The surface this nanobody covers on its target, a DUF5625 family protein from the Pseudomonas syringae group, is a patch of strands with an adjoining loop, where hydrophobic side chains lie among charged ones. Nothing here has been tested in a laboratory: the structures and all effects on binding are a model's predictions.

Target sequence: MINLTIEDDDSYAVQLDYPYVEGDSSGRKKIWVAAGGDVQKASGHWEATGAPFDIETIVLDAQSGVEIHHSSVAHPKLTSWGSGALRAEVSRLRLKEGNYKVLVRRIGSAGDLVGVKVNVSVVKAYHGK

Starting nanobody: QVQLQESGGGLVQAGGSLRLSCAASGRTDRLLIMGWFRQAPGKEREFVAAIHLYVDKTKYVDSVKGRFTISRDNSKNTVYLEMNSLKPEDTAVYYCGAARRSTPSLDPLKDYIYWGQGTQVTVSS

Numbering is sequential along each chain, with no antibody scheme, and every mutation is in the binder. At the start, CDR1 meets target E56 and R105, CDR2 covers target L60, L103 and the loop around G65, and CDR3 touches that same loop. Each trial is made on, and compared with, the best design so far, called the parent.

Problem: What do R30N and L32I in CDR1 do together with S102A and L109R in CDR3?

Solution: The set is predicted to be helpful and is carried forward. Position 30 trades a salt bridge with target E56 for a hydrogen bond from its backbone to target R105. I32 rests against target L60, which leucine only grazed. Where S102 bonded to the backbone of target G65, A102 pairs backbone to backbone with target E67. Position 109 has no lasting contact either way. Elsewhere, binder R27 gains a bond to the backbone of target R106, and binder R100 forms a salt bridge with target E56, though close to the positive target R105. No single mutation can be credited.

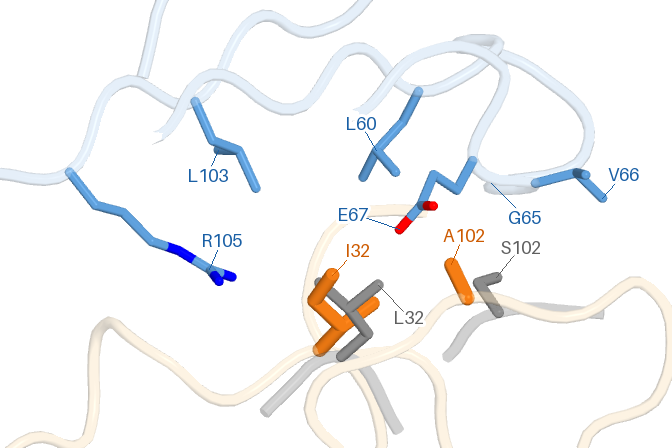
S102A and L32I are shown near target L60, G65 and E67, with old side chains gray, new ones orange and target residues blue. Only one of the repeated predictions is pictured each time, with dashes for its possible hydrogen bonds; the text goes by what most predictions agree on, which may be fewer bonds.

Problem: How does the new parent respond to D29E, N30F and I32A in CDR1, plus A102L in CDR3?

Solution: Computed binding goes down sharply. The model cannot place this variant reliably, so there are no new contacts to read. Shrinking binder I32 may remove packing against target L60, and leucine may crowd the backbone pairing with target E67.

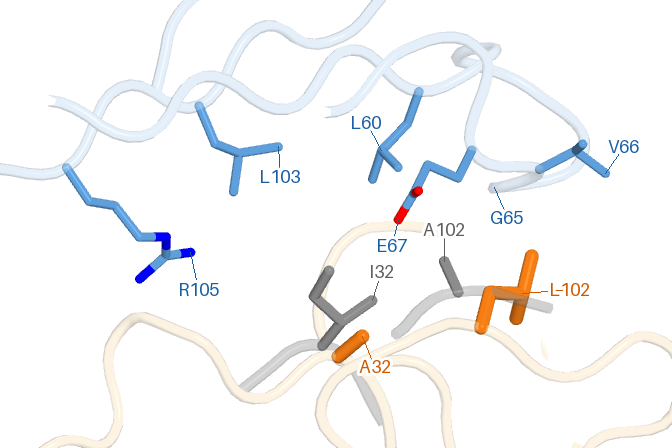
A102L and I32A appear with target L60, E67 and L103.

Problem: What happens with N30P alone, in CDR1?

Solution: The modelled interaction gets weaker. Proline lies against target E56 and I58, and binder T28 takes over the backbone bond to target R105. However, binder R27 loses its bond to target R106, and binder Y54 leaves target M1. The rigid ring may reshape the loop at a cost its own packing does not repay.

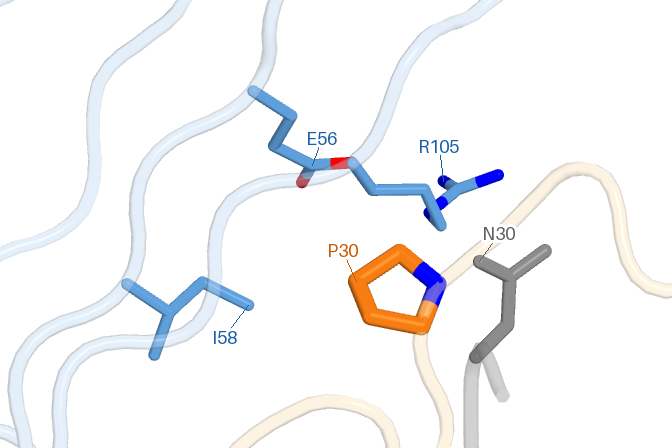
N30P is drawn beside target E56, I58 and R105.

Problem: What comes of pairing R100E with P104A in CDR3?

Solution: This is a better predicted binder, and it becomes the parent. Position 100 gives up its salt bridge with target E56, but no longer holds a positive charge beside target R105, and its backbone now bonds to that arginine. A104 only brushes target V66, where proline was packed, while binder R101 gains a hydrogen bond to target H70. Relief of charge repulsion is a plausible explanation, although neither mutation is tested alone.

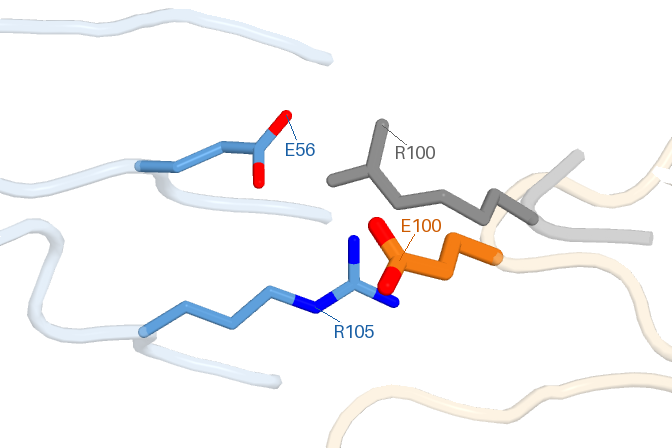
R100E is shown with target E56 and R105.

Problem: How do R27K in CDR1 and Y54R in CDR2 fare?

Solution: The pair is strongly disfavored by the calculation, and no dependable complex emerges. In the parent, R27 bonds to the backbone of target R106, and Y54 lies against target M1, L60, K101 and L103. Arginine probably suits that largely hydrophobic patch poorly, especially beside a lysine, but R27K may contribute too.

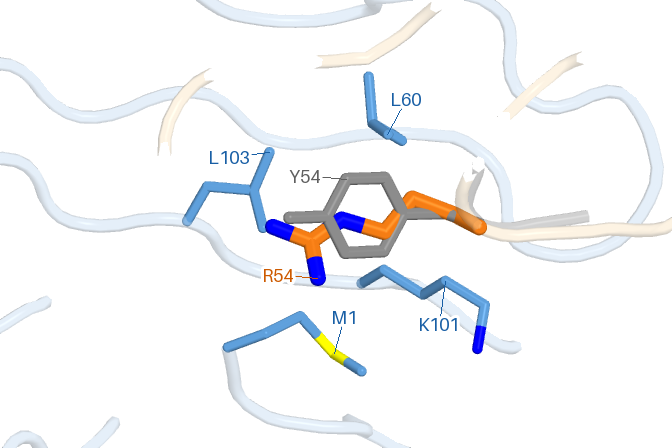
Y54R is laid onto the parent's pose among target M1, L60, K101 and L103.

Problem: What is the effect of V55Q in CDR2 with R101N in CDR3?

Solution: The result is a much poorer predicted binder, whose position on the target is uncertain. The parent's V55 fits against target A62, G65 and K101, while its R101 makes a salt bridge with target E67 and a hydrogen bond to target H70. Glutamine may be too long and polar for the first site, and asparagine lacks the reach and charge used at the second.

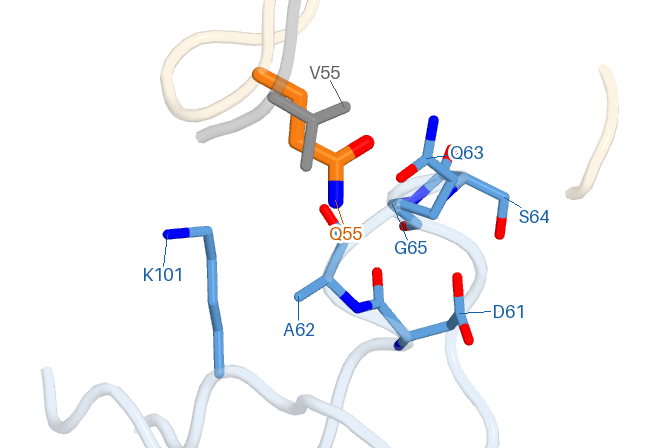
V55Q is overlaid on the parent's pose near target A62, G65 and K101.

Problem: What if H52T, Y54Q and K57D in CDR2 are combined with A102K in CDR3?

Solution: Together they are predicted to be very harmful, leaving no trustworthy binding geometry. The mutations put at risk the bond from binder H52 to the backbone of target G65, the aromatic packing of binder Y54, and the pairing of binder A102 with target E67. Binder K57 only skims target S64 and V66 in the parent. This trial cannot apportion the loss.

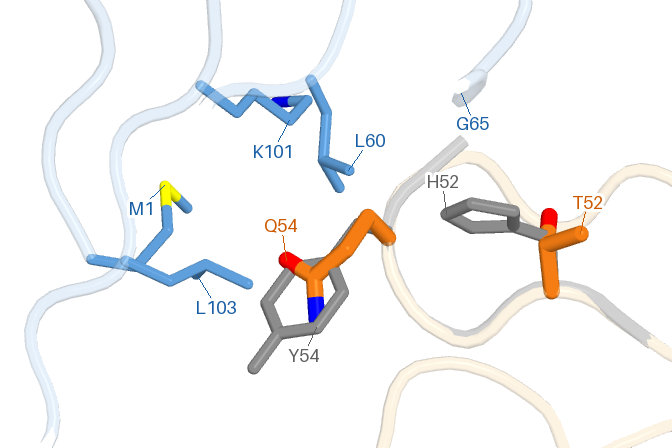
Y54Q and H52T are placed on the parent's pose with target L60, G65 and L103.

Problem: What follows when N30R and I32L in CDR1, and A102S and A104P in CDR3, restore the starting residues?

Solution: Computed binding goes down. Old contacts return: binder R30 with target E56, binder S102 with target G65, and binder P104 with target V66. But R30 brings positive charge close to target R105, L32 loses isoleucine's packing against target I58 and L103, and the backbone bonds from binder positions 30, 100 and 102 disappear. The restored contacts seem to be worth less than those they displace.

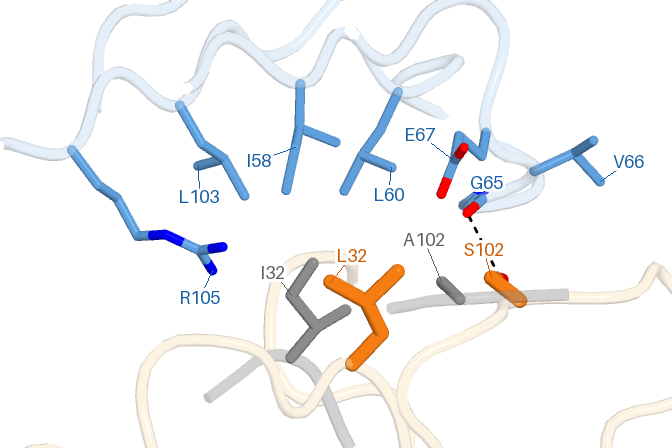
I32L and A102S are shown with target I58, G65, E67 and L103.

Problem: What does A102K in CDR3 do by itself?

Solution: The modelled interaction gets far weaker, and the model settles on no convincing arrangement. Alanine's backbone bonds directly to that of target E67, an approach that probably leaves little room for a long side chain, even one opposite in charge to the glutamate. This mutation alone could account for the loss seen when it accompanies the CDR2 mutations, though that does not clear them.

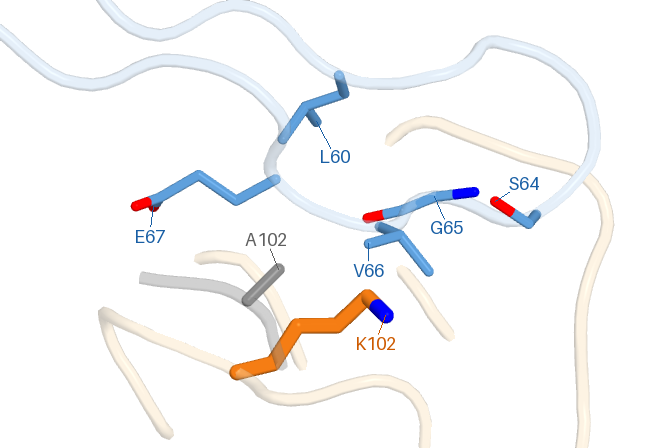
A102K appears beside target L60, G65, V66 and E67.

Problem: How does the calculation treat R27H in CDR1?

Solution: It is disfavored. Arginine bonds to the backbone of target R106, whereas histidine keeps no regular contact with the target. The shorter side chain probably cannot span the gap.

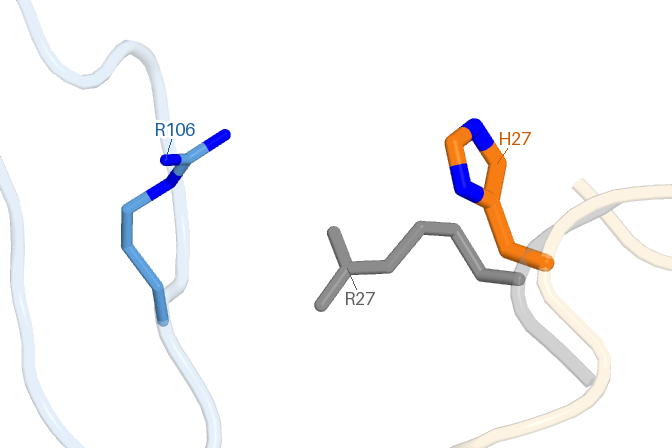
R27H is drawn with target R106.

Problem: Where do R27N and I32G in CDR1, with R101G and A102I in CDR3, lead?

Solution: They give a far poorer predicted binder, with no reliable structure to inspect. The glycines remove the side chains that meet target I58 and L103 from position 32 and target E67 and H70 from position 101, and may loosen both loops. Asparagine may fall short of target R106, and branched isoleucine may crowd the pairing with target E67.

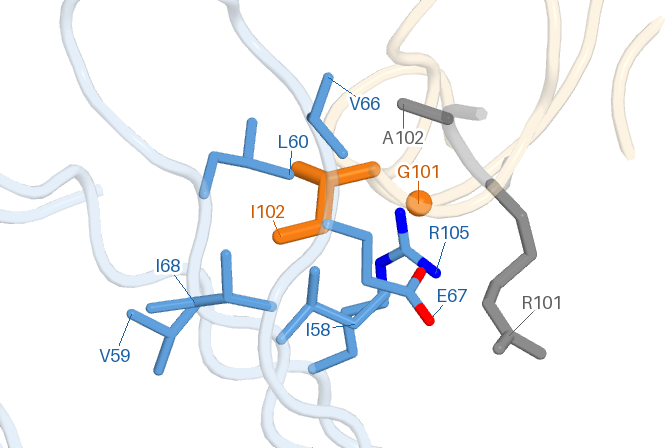
A102I and R101G are laid onto the parent's pose near target I58, V66 and E67.

Problem: What about I32Y in CDR1 alongside R101M in CDR3?

Solution: Computed binding drops steeply, and the variant's contacts cannot be assigned with confidence. Methionine retains much of arginine's length but cannot form its salt bridge with target E67. Tyrosine may be too bulky for isoleucine's place against target I58 and L103. Either change, or both, could be responsible.

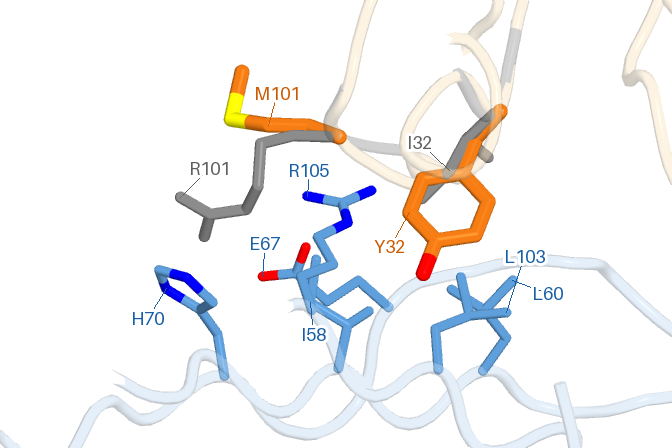
I32Y and R101M are overlaid on the parent's pose with target I58, E67, H70 and L103.

Problem: How do the neighboring CDR3 mutations E100W and R101K turn out?

Solution: They are predicted to be harmful. Neither new residue holds on to the target, so position 100 loses its bond to target R105, and position 101 its contacts with target E67 and H70. In CDR1, binder D29 gains packing against target R105, but binder R27 and N30 lose their hydrogen bonds. Positive charge alone may not suffice at position 101, although the tryptophan clouds that inference.

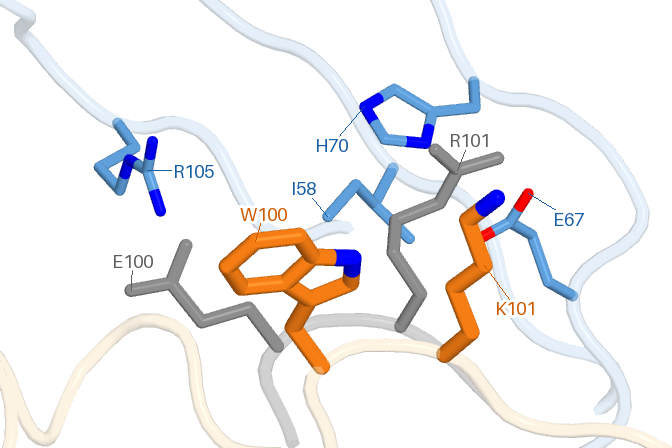
R101K and E100W are shown near target E67, H70 and R105.

Problem: What does N30Y bring to CDR1?

Solution: It is predicted to be harmless, with about the same result as the parent, so N30 stays. Tyrosine preserves both the backbone bond and the packing with target R105, and adds a hydrogen bond to the backbone of target R106. A bond made through the backbone may explain why such different side chains serve. The contacts do not reveal why the added bond brings no gain.

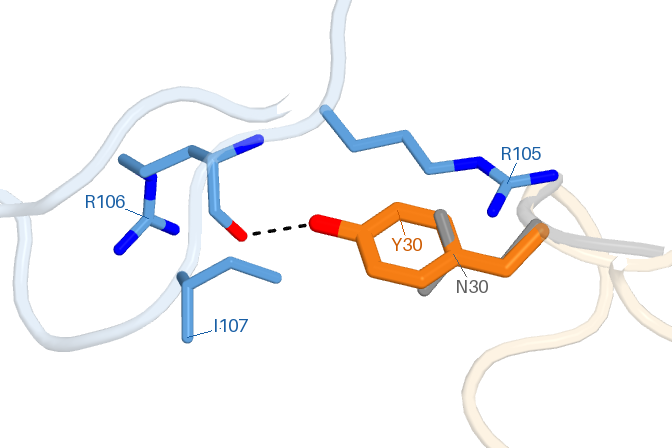
N30Y appears with target R105, R106 and I107.

Problem: What results from H52L in CDR2?

Solution: The modelled interaction becomes much weaker, with no credible placement of the binder. Histidine both rests against target G65 and hydrogen bonds to its backbone. Leucine offers similar bulk but no polar group, which suggests that the bond, or the flat ring's fit against the loop, matters greatly.

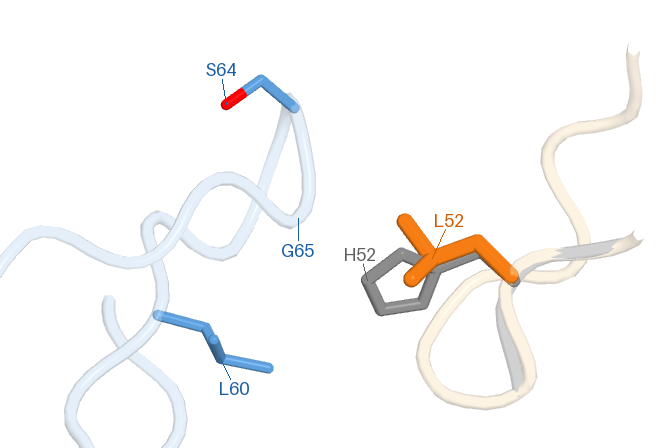
H52L is placed on the parent's pose beside target L60, S64 and G65.

Problem: How does S105P in CDR3 affect the design?

Solution: Computed binding goes up, and the mutation is kept. Serine has no persistent target contact, whereas proline settles against target V66, the residue once covered by binder P104. Binder Y54 and A102 gain hydrogen bonds from their backbones to target K101 and E67, respectively, while binder I32 loses contact with target I58. Proline probably supplies a hydrophobic partner for the valine and may also steady the loop.

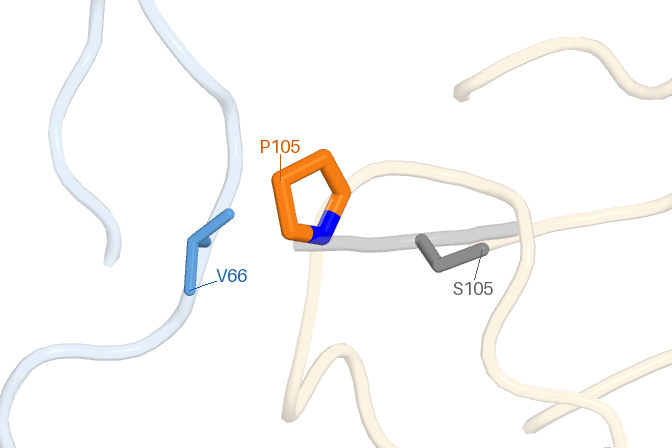
S105P is drawn with target V66.

The best design overall comes from that last trial and carries R30N, L32I, R100E, S102A, P104A, S105P and L109R. It is a far better predicted binder than the starting nanobody, though the model is only moderately confident of its interface.

Final nanobody: QVQLQESGGGLVQAGGSLRLSCAASGRTDNLIIMGWFRQAPGKEREFVAAIHLYVDKTKYVDSVKGRFTISRDNSKNTVYLEMNSLKPEDTAVYYCGAAERATAPLDPRKDYIYWGQGTQVTVSS

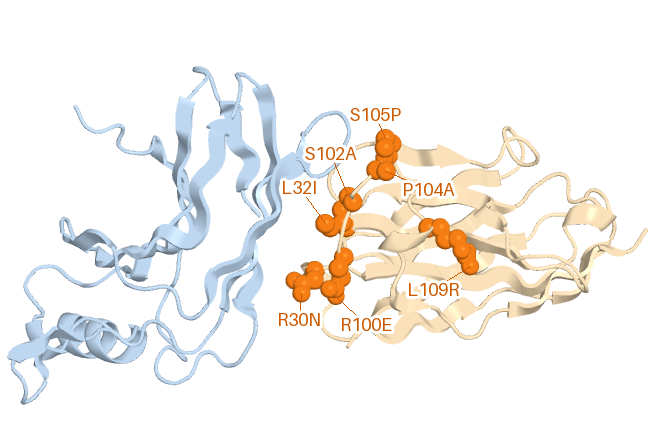
The whole final complex is shown with the target pale blue, the binder pale orange, and side chains that differ from the start as orange spheres.

On this target, the predictions favor hydrophobic packing surrounded by hydrogen bonds that mostly involve backbone. In CDR1, they favor a long arginine at 27 to reach target R106, isoleucine at 32 against target L103, and asparagine or tyrosine at 30 to keep the backbone bonded to target R105. In CDR2, histidine at 52 suits target G65. Aromatic Y54 and compact V55 supply the binder's packing around target K101, although both are only ever changed alongside other residues.

In CDR3, the predictions favor glutamate at 100 near target R105, arginine at 101 for target E67 and H70, a small alanine at 102 for backbone pairing, and proline at 105 against target V66. Single mutations argue against histidine at 27, proline at 30, leucine at 52 and lysine at 102. Combined mutations suggest, less firmly, avoiding other bulky residues at 102, large size changes at 32, and positive charge at 30 or 100 beside target R105.